The target is a bacterial PilZ domain-containing protein.

Target sequence: MEDRRKDQRYDSKLDFSIKSPGDGLLSAQSVNVSARGLSCITSDAIPTMSKLNVQMELPFSNGAKEKFECTGVVVRSEKLDDGRFNVAIYFLEISEAMQGVVERYLAELA

Starting minibinder sequence: SFEEFYIFLRKMGLDEEMARQFVKVLKQKIENGGEGFFKDLVEILEENPDDGEDIIEFLIEEFEERKEEKQ

Here is the predicted structure of the unmutated complex.
Amino acid sequence: MEDRRKDQRYDSKLDFSIKSPGDGLLSAQSVNVSARGLSCITSDAIPTMSKLNVQMELPFSNGAKEKFECTGVVVRSEKLDDGRFNVAIYFLEISEAMQGVVERYLAELA
Amino acid sequence: SFEEFYIFLRKMGLDEEMARQFVKVLKQKIENGGEGFFKDLVEILEENPDDGEDIIEFLIEEFEERKEEKQ
Repeated sequence: MEDRRKDQRYDSKLDFSIKSPGDGLLSAQSVNVSARGLSCITSDAIPTMSKLNVQMELPFSNGAKEKFECTGVVVRSEKLDDGRFNVAIYFLEISEAMQGVVERYLAELA
Repeated sequence: SFEEFYIFLRKMGLDEEMARQFVKVLKQKIENGGEGFFKDLVEILEENPDDGEDIIEFLIEEFEERKEEKQ
């Protein structure tokens, strides 16, 4: 039985990096984050259904920062009036360790 | 056709409401010039069968959340 509950999204404003094959490292700033994915703002267009590597440092209340890394897929990319892009990324390939990292981060934002 | 895609989604395990909702989202996307999106999405779903329902649910939520963000 699959759990059908919607994962809660939390406002988050973190600078992070996206790495895609052939395009190098791109900068992004998160808008919201959940256990399944995130939305962010980028200065460069990223095609929908592109696979990419998400690299974030997640801050914790004890002062620690933990690296979060996973393979994601862009499911929405929308050009904004100012020329930046609103991009939604699903965490496609996430290890148990990285799942734990993001879930602990989200638990602190609750 | 969208009818064939709806049946595909139901066979993947989506309930009637979720499958209908996603077909509605896809129709809007394709009508706005998104034919490549559909082909790429099918490829992702076929490559990642264990994640299919979650990917679709995430997509629906993203399109619905964006629509509700108004000043």

None of these binders was made or tested, and all structures and binding effects are computed predictions.

The first step made K29V/L59T on the binder, and predicted affinity increased relative to the starting design. Position 29, in helix 2, had no lasting contact with the target as either lysine or valine. In helix 4, the smaller T59 rested against the target's V75 just as leucine had, and the binder's E61 gained a salt bridge to the target's R36. That charge pair may have helped, but the gain could not be assigned to either edit. Both were carried forward.

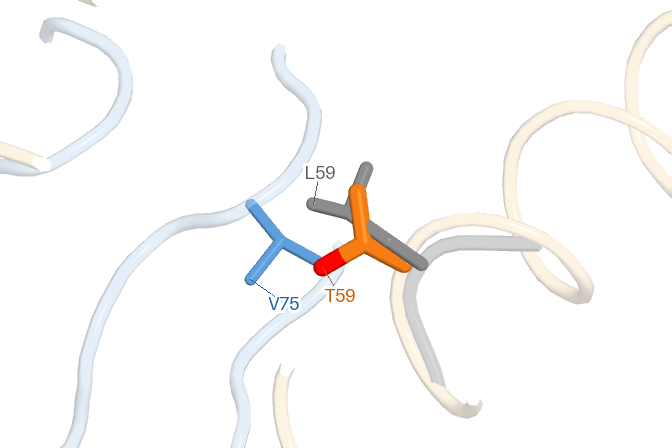
L59T beside the target's V75, with the old side chain in gray, the new one in orange and target residues in blue. Here and below, any dashes link polar atoms that lie close in one sampled model; the description keeps to bonds found in a majority of the models.

With D54E/I55T, the binder was predicted to perform far worse than the best design so far. In helix 4, D54 had formed a salt bridge with the target's R36, and both D54 and I55 had packed against the target's Y90. The variant could not be placed on the target with confidence, so its contacts were unknown. A longer acid or the loss of hydrophobic surface could each have upset the fit, and the pair was dropped.

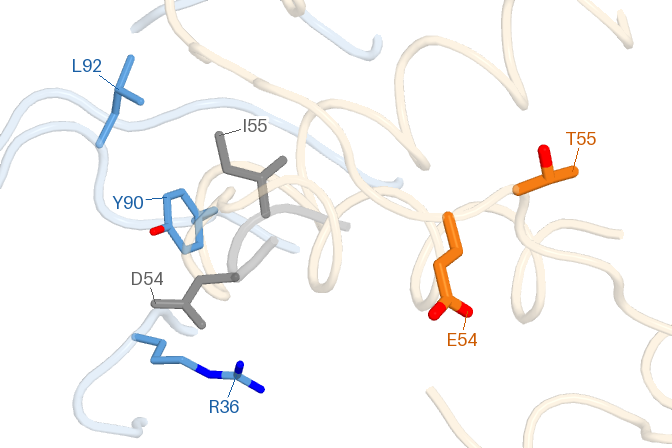
D54E/I55T laid onto the earlier design's pose, with the target's R36, Y90 and L92.

Modelled binding under D51R was improved. The aspartate, in helix 4, had packed against the target's Y90 and hydrogen-bonded to it. Arginine kept both interactions and added hydrogen bonds to the target backbone at F91 and L92, probably because its long side chain carries donors that can reach backbone carbonyls. The binder's D54 and E57 also gained salt bridges to the target's K6, and D54 a hydrogen bond to Y90. The edit was kept.

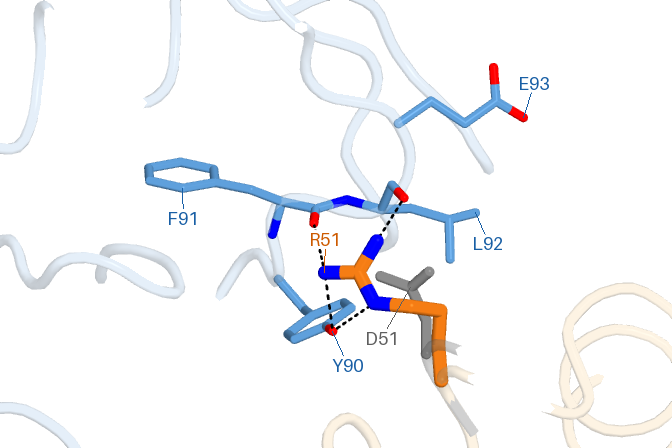
D51R with the target's Y90, F91, L92 and E93.

The R66V variant's affinity was estimated to be lower than that of the best design so far. R66, further along helix 4, had lain against the target's R76 and E78 and formed a salt bridge with E78. Valine touched only R76, and the bridge from the binder's D54 to the target's K6 also went. Pairing with E78 apparently outweighed the cost of holding two arginines close together, so R66 stayed.

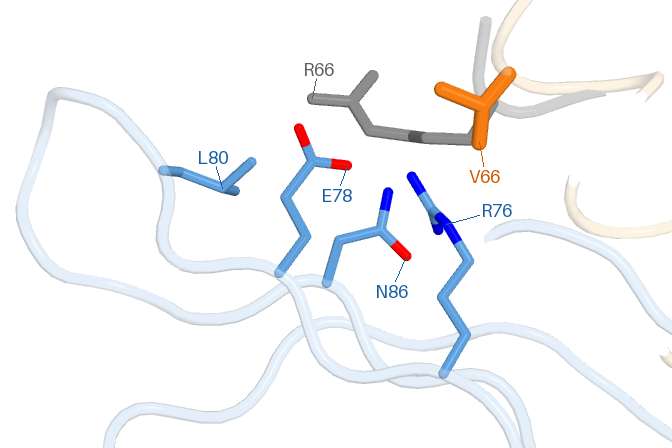
R66V with the target's R76, E78, L80 and N86.

The next step made Q28K/G36E, and predicted affinity decreased. Neither position, in helices 2 and 3 respectively, held a steady contact with the target before or after. The contacts did not explain the loss, and the edits were discarded.

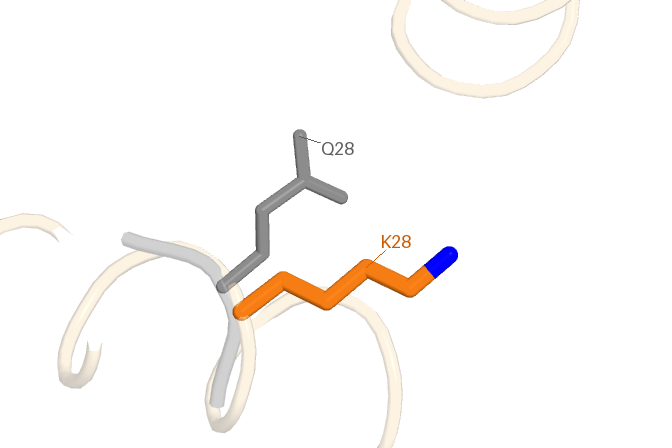
Q28K, with no target residue near enough to be drawn.

The D54K/R66Y form performed far worse in the prediction than the best design so far. D54 had bridged to the target's K6 and R36 and hydrogen-bonded to its Y90, whereas lysine only grazed Y90. Y66 packed against the target's R76, E78 and N86 but could not form a salt bridge. The binder's E57, E61 and K70 also lost bridges to the target's K6, R9 and E78, respectively. A positive charge facing R36 was a plausible culprit, although both edits removed charge pairs. Neither was kept.

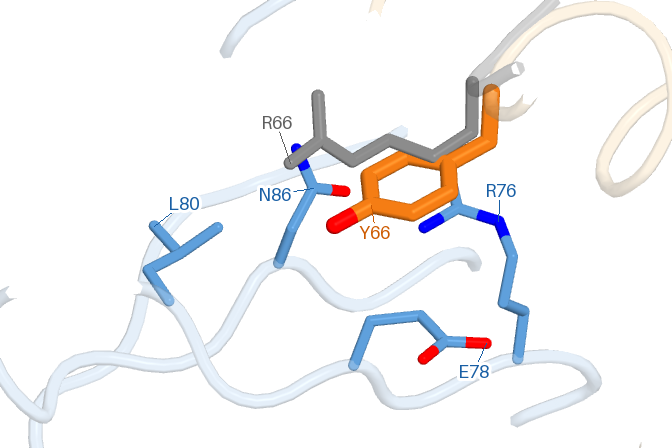
R66Y with the target's R76, E78, L80 and N86.

Under F37Y/E57D, predicted binding was greatly improved. F37, in helix 3, had packed against the target's T48 and M49. Tyrosine preserved that packing, reached the target's V75 and hydrogen-bonded to its backbone, a bond that phenylalanine has no hydroxyl to make. In helix 4, the shorter D57 kept its salt bridge to the target's R36 but let go of K6. The binder's D54 also lost its bridge to K6 and its packing on R36. The new tyrosine anchor looked the likelier source of the gain, though the edits were not tried separately. Both were carried forward.

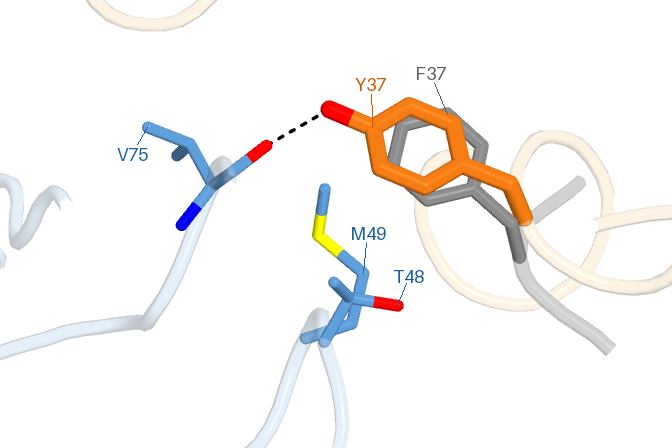
F37Y with the target's T48, M49 and V75.

The affinity of D40R/I55F was estimated to be far below that of the best design so far. In helix 3, D40 had rested on the target's M49, and arginine added contact with S50 and a hydrogen bond to the T48 backbone. F55 spread beyond the target's Y90 onto M49, V73 and V75. Yet the binder's Y37 lost both its packing and its hydrogen bond at V75, suggesting that the new contacts came at the expense of a more valuable one. The pair was set aside.

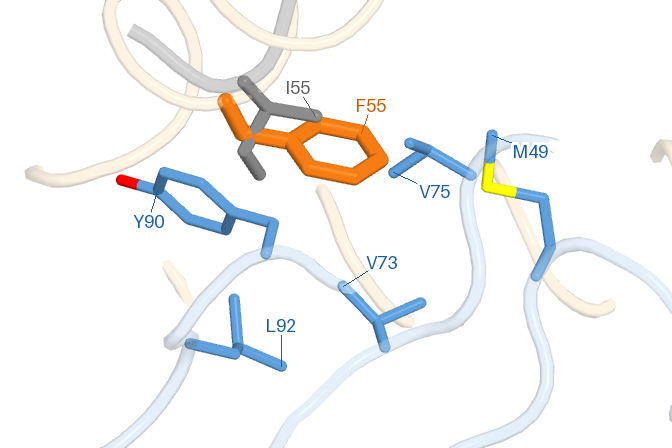
I55F with the target's M49, V73, V75, Y90 and L92.

With V42M/E65D on the binder, predicted affinity roughly matched the best design so far. Position 42, in helix 3, stayed out of steady contact. In helix 4, E65 had lain against the target's R9, and aspartate added a salt bridge to it. An exposed charge pair competes with water and may be worth little, which could explain the lack of benefit. The design was left unchanged.

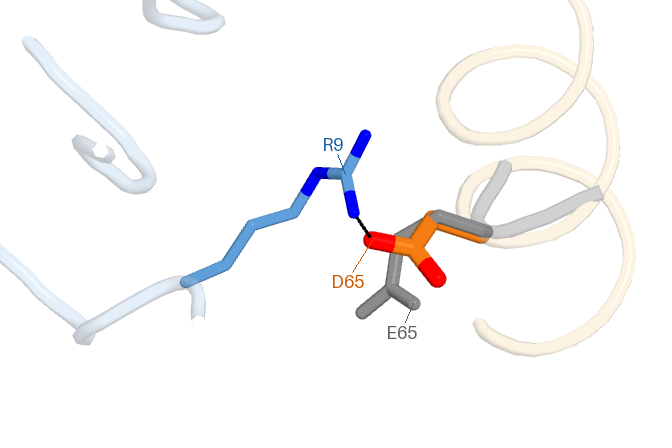
E65D beside the target's R9.

D40R/E69R was predicted to perform worse than the best design so far. R40 stayed on the target's M49 and hydrogen-bonded to T48, but the binder's Y37 and T59 both lost contact with the target's V75. Late in helix 4, E69 had only brushed the target's N32 and N86, while arginine brought a like charge close to the target's R76. Either the repulsion or the loosened hold on V75 could have cost something, and neither edit was retained.

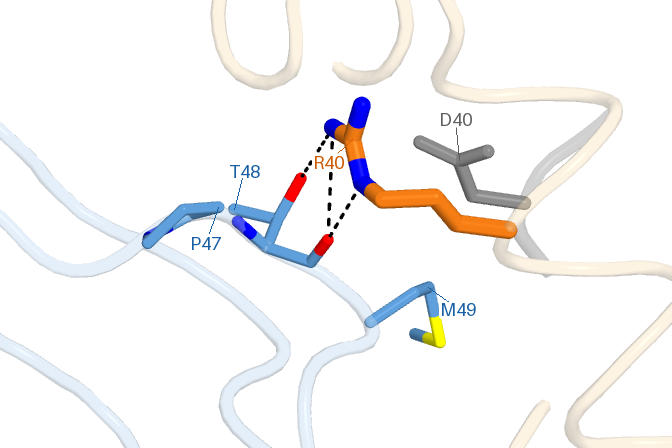
D40R with the target's P47, T48 and M49.

Under D40R alone, modelled binding was impaired. Arginine again kept the M49 contact and bonded to the target backbone at T48. The binder's N32 gained contacts with the target's R76 and S77, and its I55 with the target's L92. However, Y37 again came away from the target's V75. This one edit was therefore enough to disturb the tyrosine, and the added contacts apparently did not compensate. D40 stayed.

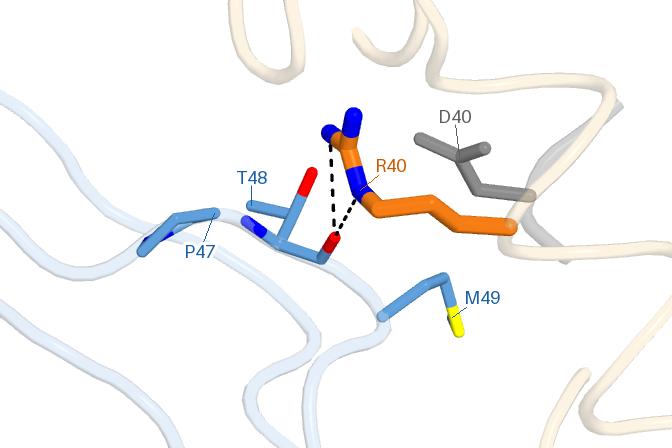
D40R with the target's P47, T48 and M49.

The D54S variant's affinity was estimated to be far lower than that of the best design so far. Serine preserved the packing and hydrogen bond with the target's Y90 but gave up the salt bridge to its R36. The binder's E61 no longer sat near the like charge of the target's D7, which was not enough to offset the loss. This single edit pointed to the charge pair with R36 as a major contribution of D54, and the aspartate was retained.

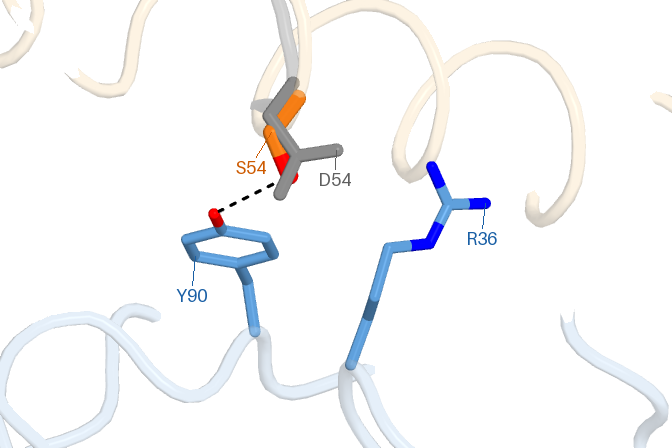
D54S with the target's R36 and Y90.

The following step made V42M/I55F, and predicted affinity fell sharply. M42, like valine, had no steady contact, while F55 again extended from the target's Y90 to M49, V73 and V75. The binder's Y37 lost its hold on V75, and its D40 left M49. Since V42M had been part of a neutral pair earlier, suspicion fell on the phenylalanine. Both edits were dropped.

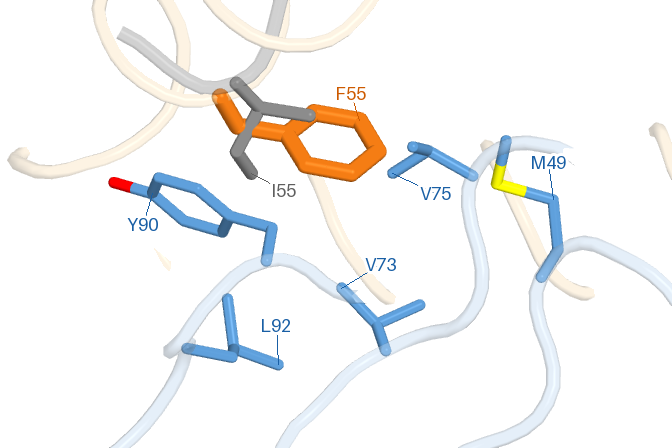
I55F with the target's M49, V73, V75, Y90 and L92.

On its own, I55F was predicted to perform far worse than the best design so far. The ring touched the target's M49, V73 and V75 as well as Y90, and the binder's Y37 lost its packing and hydrogen bond at V75. The likely reason was crowding, with two aromatic rings competing for one patch. A larger hydrophobic residue can touch more of a target and still spoil the fit of a neighbour. I55 stayed.

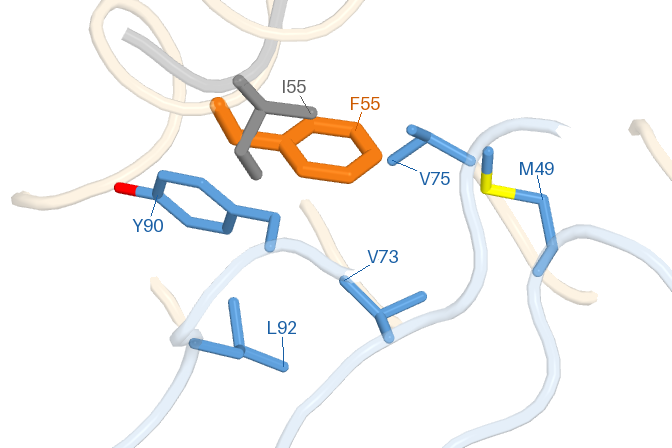
I55F with the target's M49, V73, V75, Y90 and L92.

Computed binding under D40R/F63L was severely impaired. R40 bonded to the target's T48 backbone and lay on M49, and the binder's Y37 again parted from the target's V75. In helix 4, L63 still touched the target's R76, as phenylalanine had. The drop was larger than with D40R alone, hinting that an aromatic face suited the arginine better than leucine did, although F63L was not tested singly. The pair was discarded.

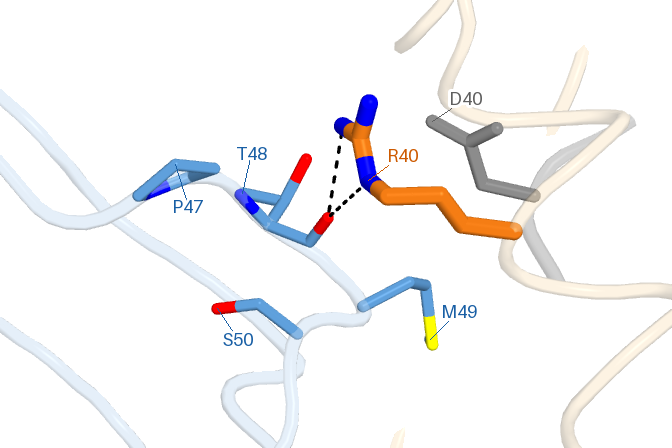
D40R with the target's P47, T48, M49 and S50.

The affinity of I55F/E65D was estimated to be far below that of the best design so far. D65 gained its salt bridge to the target's R9, and F55 made the same broad contacts as before. The binder's Y37 lost the target's V75, and its I44 shifted from the target's K51 toward L92. The added charge pair did not rescue the phenylalanine, and neither edit was kept.

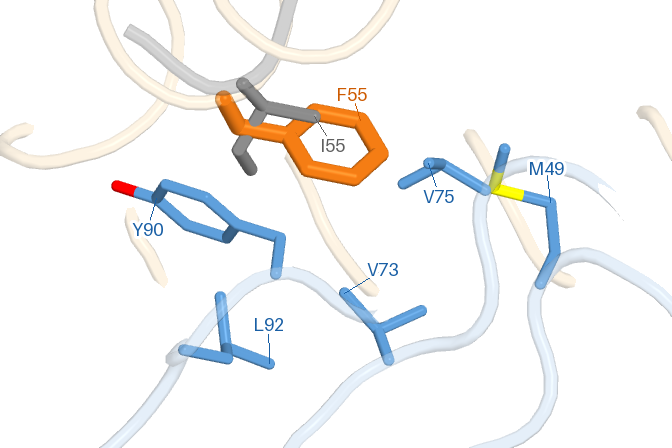
I55F with the target's M49, V73, V75, Y90 and L92.

With D40E/R66L on the binder, predicted affinity decreased steeply. E40 rested on the target's M49, as aspartate had. L66 packed against the target's R76 and E78 without the salt bridge, while the binder's Y37 and E65 stopped packing on the target's V75 and R9, respectively. The result fitted a need for positive charge at position 66, though the longer acid at 40 may have contributed. Both edits were dropped.

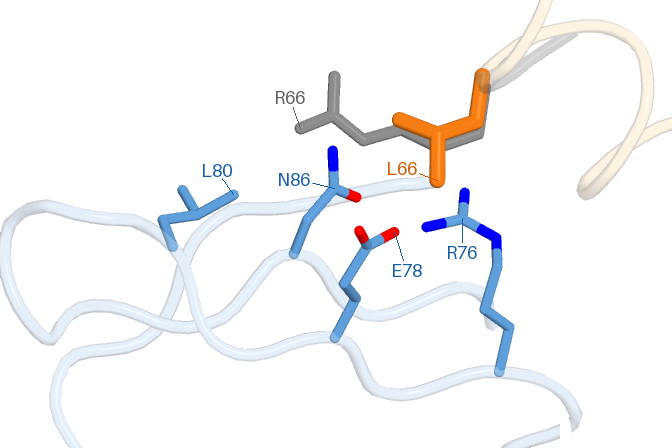
R66L with the target's R76, E78, L80 and N86.

The L14I form was predicted to perform far worse than the best design so far. This loop position had no steady target contact with either side chain. Even so, the binder's Y37 stopped packing on the target's V75 and its I44 left M49, while its E65 traded packing on the target's R9 for a salt bridge. Isoleucine branches closer to the backbone and may have disturbed the binder's own fold, but the contacts did not establish a cause. L14 stayed.

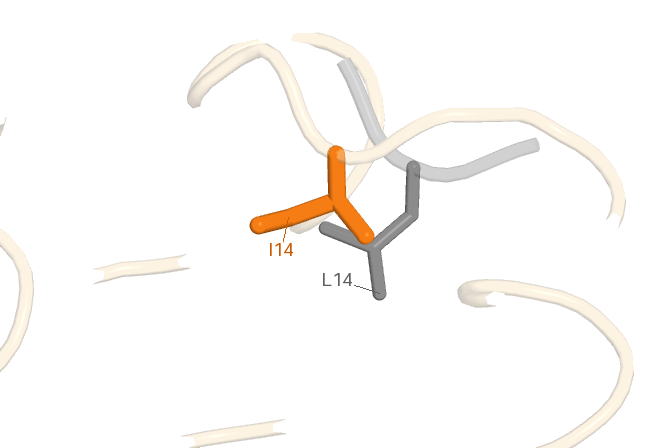
L14I, with no target residue near enough to be drawn.

Modelled binding under E43R was impaired. The glutamate, in helix 3, had made no steady contact, and arginine barely reached the target's M49. The only other change was that the binder's E61 no longer lay close to the target's D7. These contacts offered no clear explanation, and the edit was not kept.

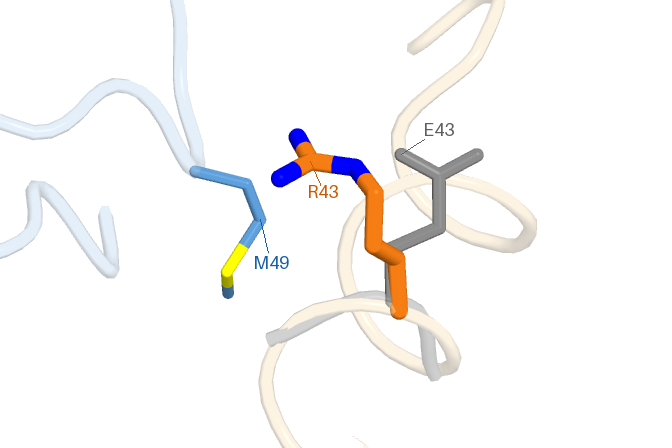
E43R beside the target's M49.

The best design overall carried K29V/F37Y/D51R/E57D/L59T. It had a confidently modelled interface and was predicted to bind far better than the starting design.

Final sequence: SFEEFYIFLRKMGLDEEMARQFVKVLKQVIENGGEGYFKDLVEILEENPDRGEDIIDFTIEEFEERKEEKQ

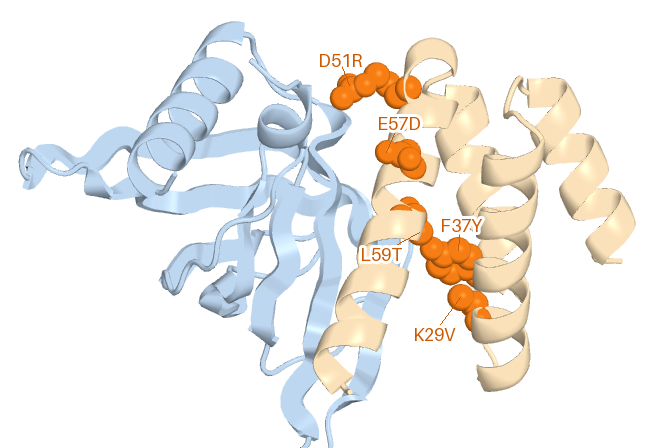
The whole final complex, with the target in pale blue, the binder in pale orange and the side chains that differ from the start as orange spheres.

The predictions favored a binder that covered the target's M49, V75 and Y90 with closely fitted side chains from helices 3 and 4. On the binder, this meant a tyrosine at 37 able to bond to the V75 backbone, hydrophobic L41 and I44 on M49, a modestly sized isoleucine at 55, and F58 spanning V75, I89 and Y90. At 51, they favored a long hydrogen-bond donor that reached the target backbone at L92.

Around this patch, the predictions favored complementary charges. The binder's D54, D57, E61 and E62 met the target's R36, R9 and R76, with the strongest evidence for aspartate at 54. The binder's R66 and K70 paired with the target's E78, and its E47 with the target's K51. They disfavored removing the charge at binder positions 54 or 66, adding bulk at 40 or 55 that unseated Y37, and assuming that a residue outside the interface, such as L14, was free to change.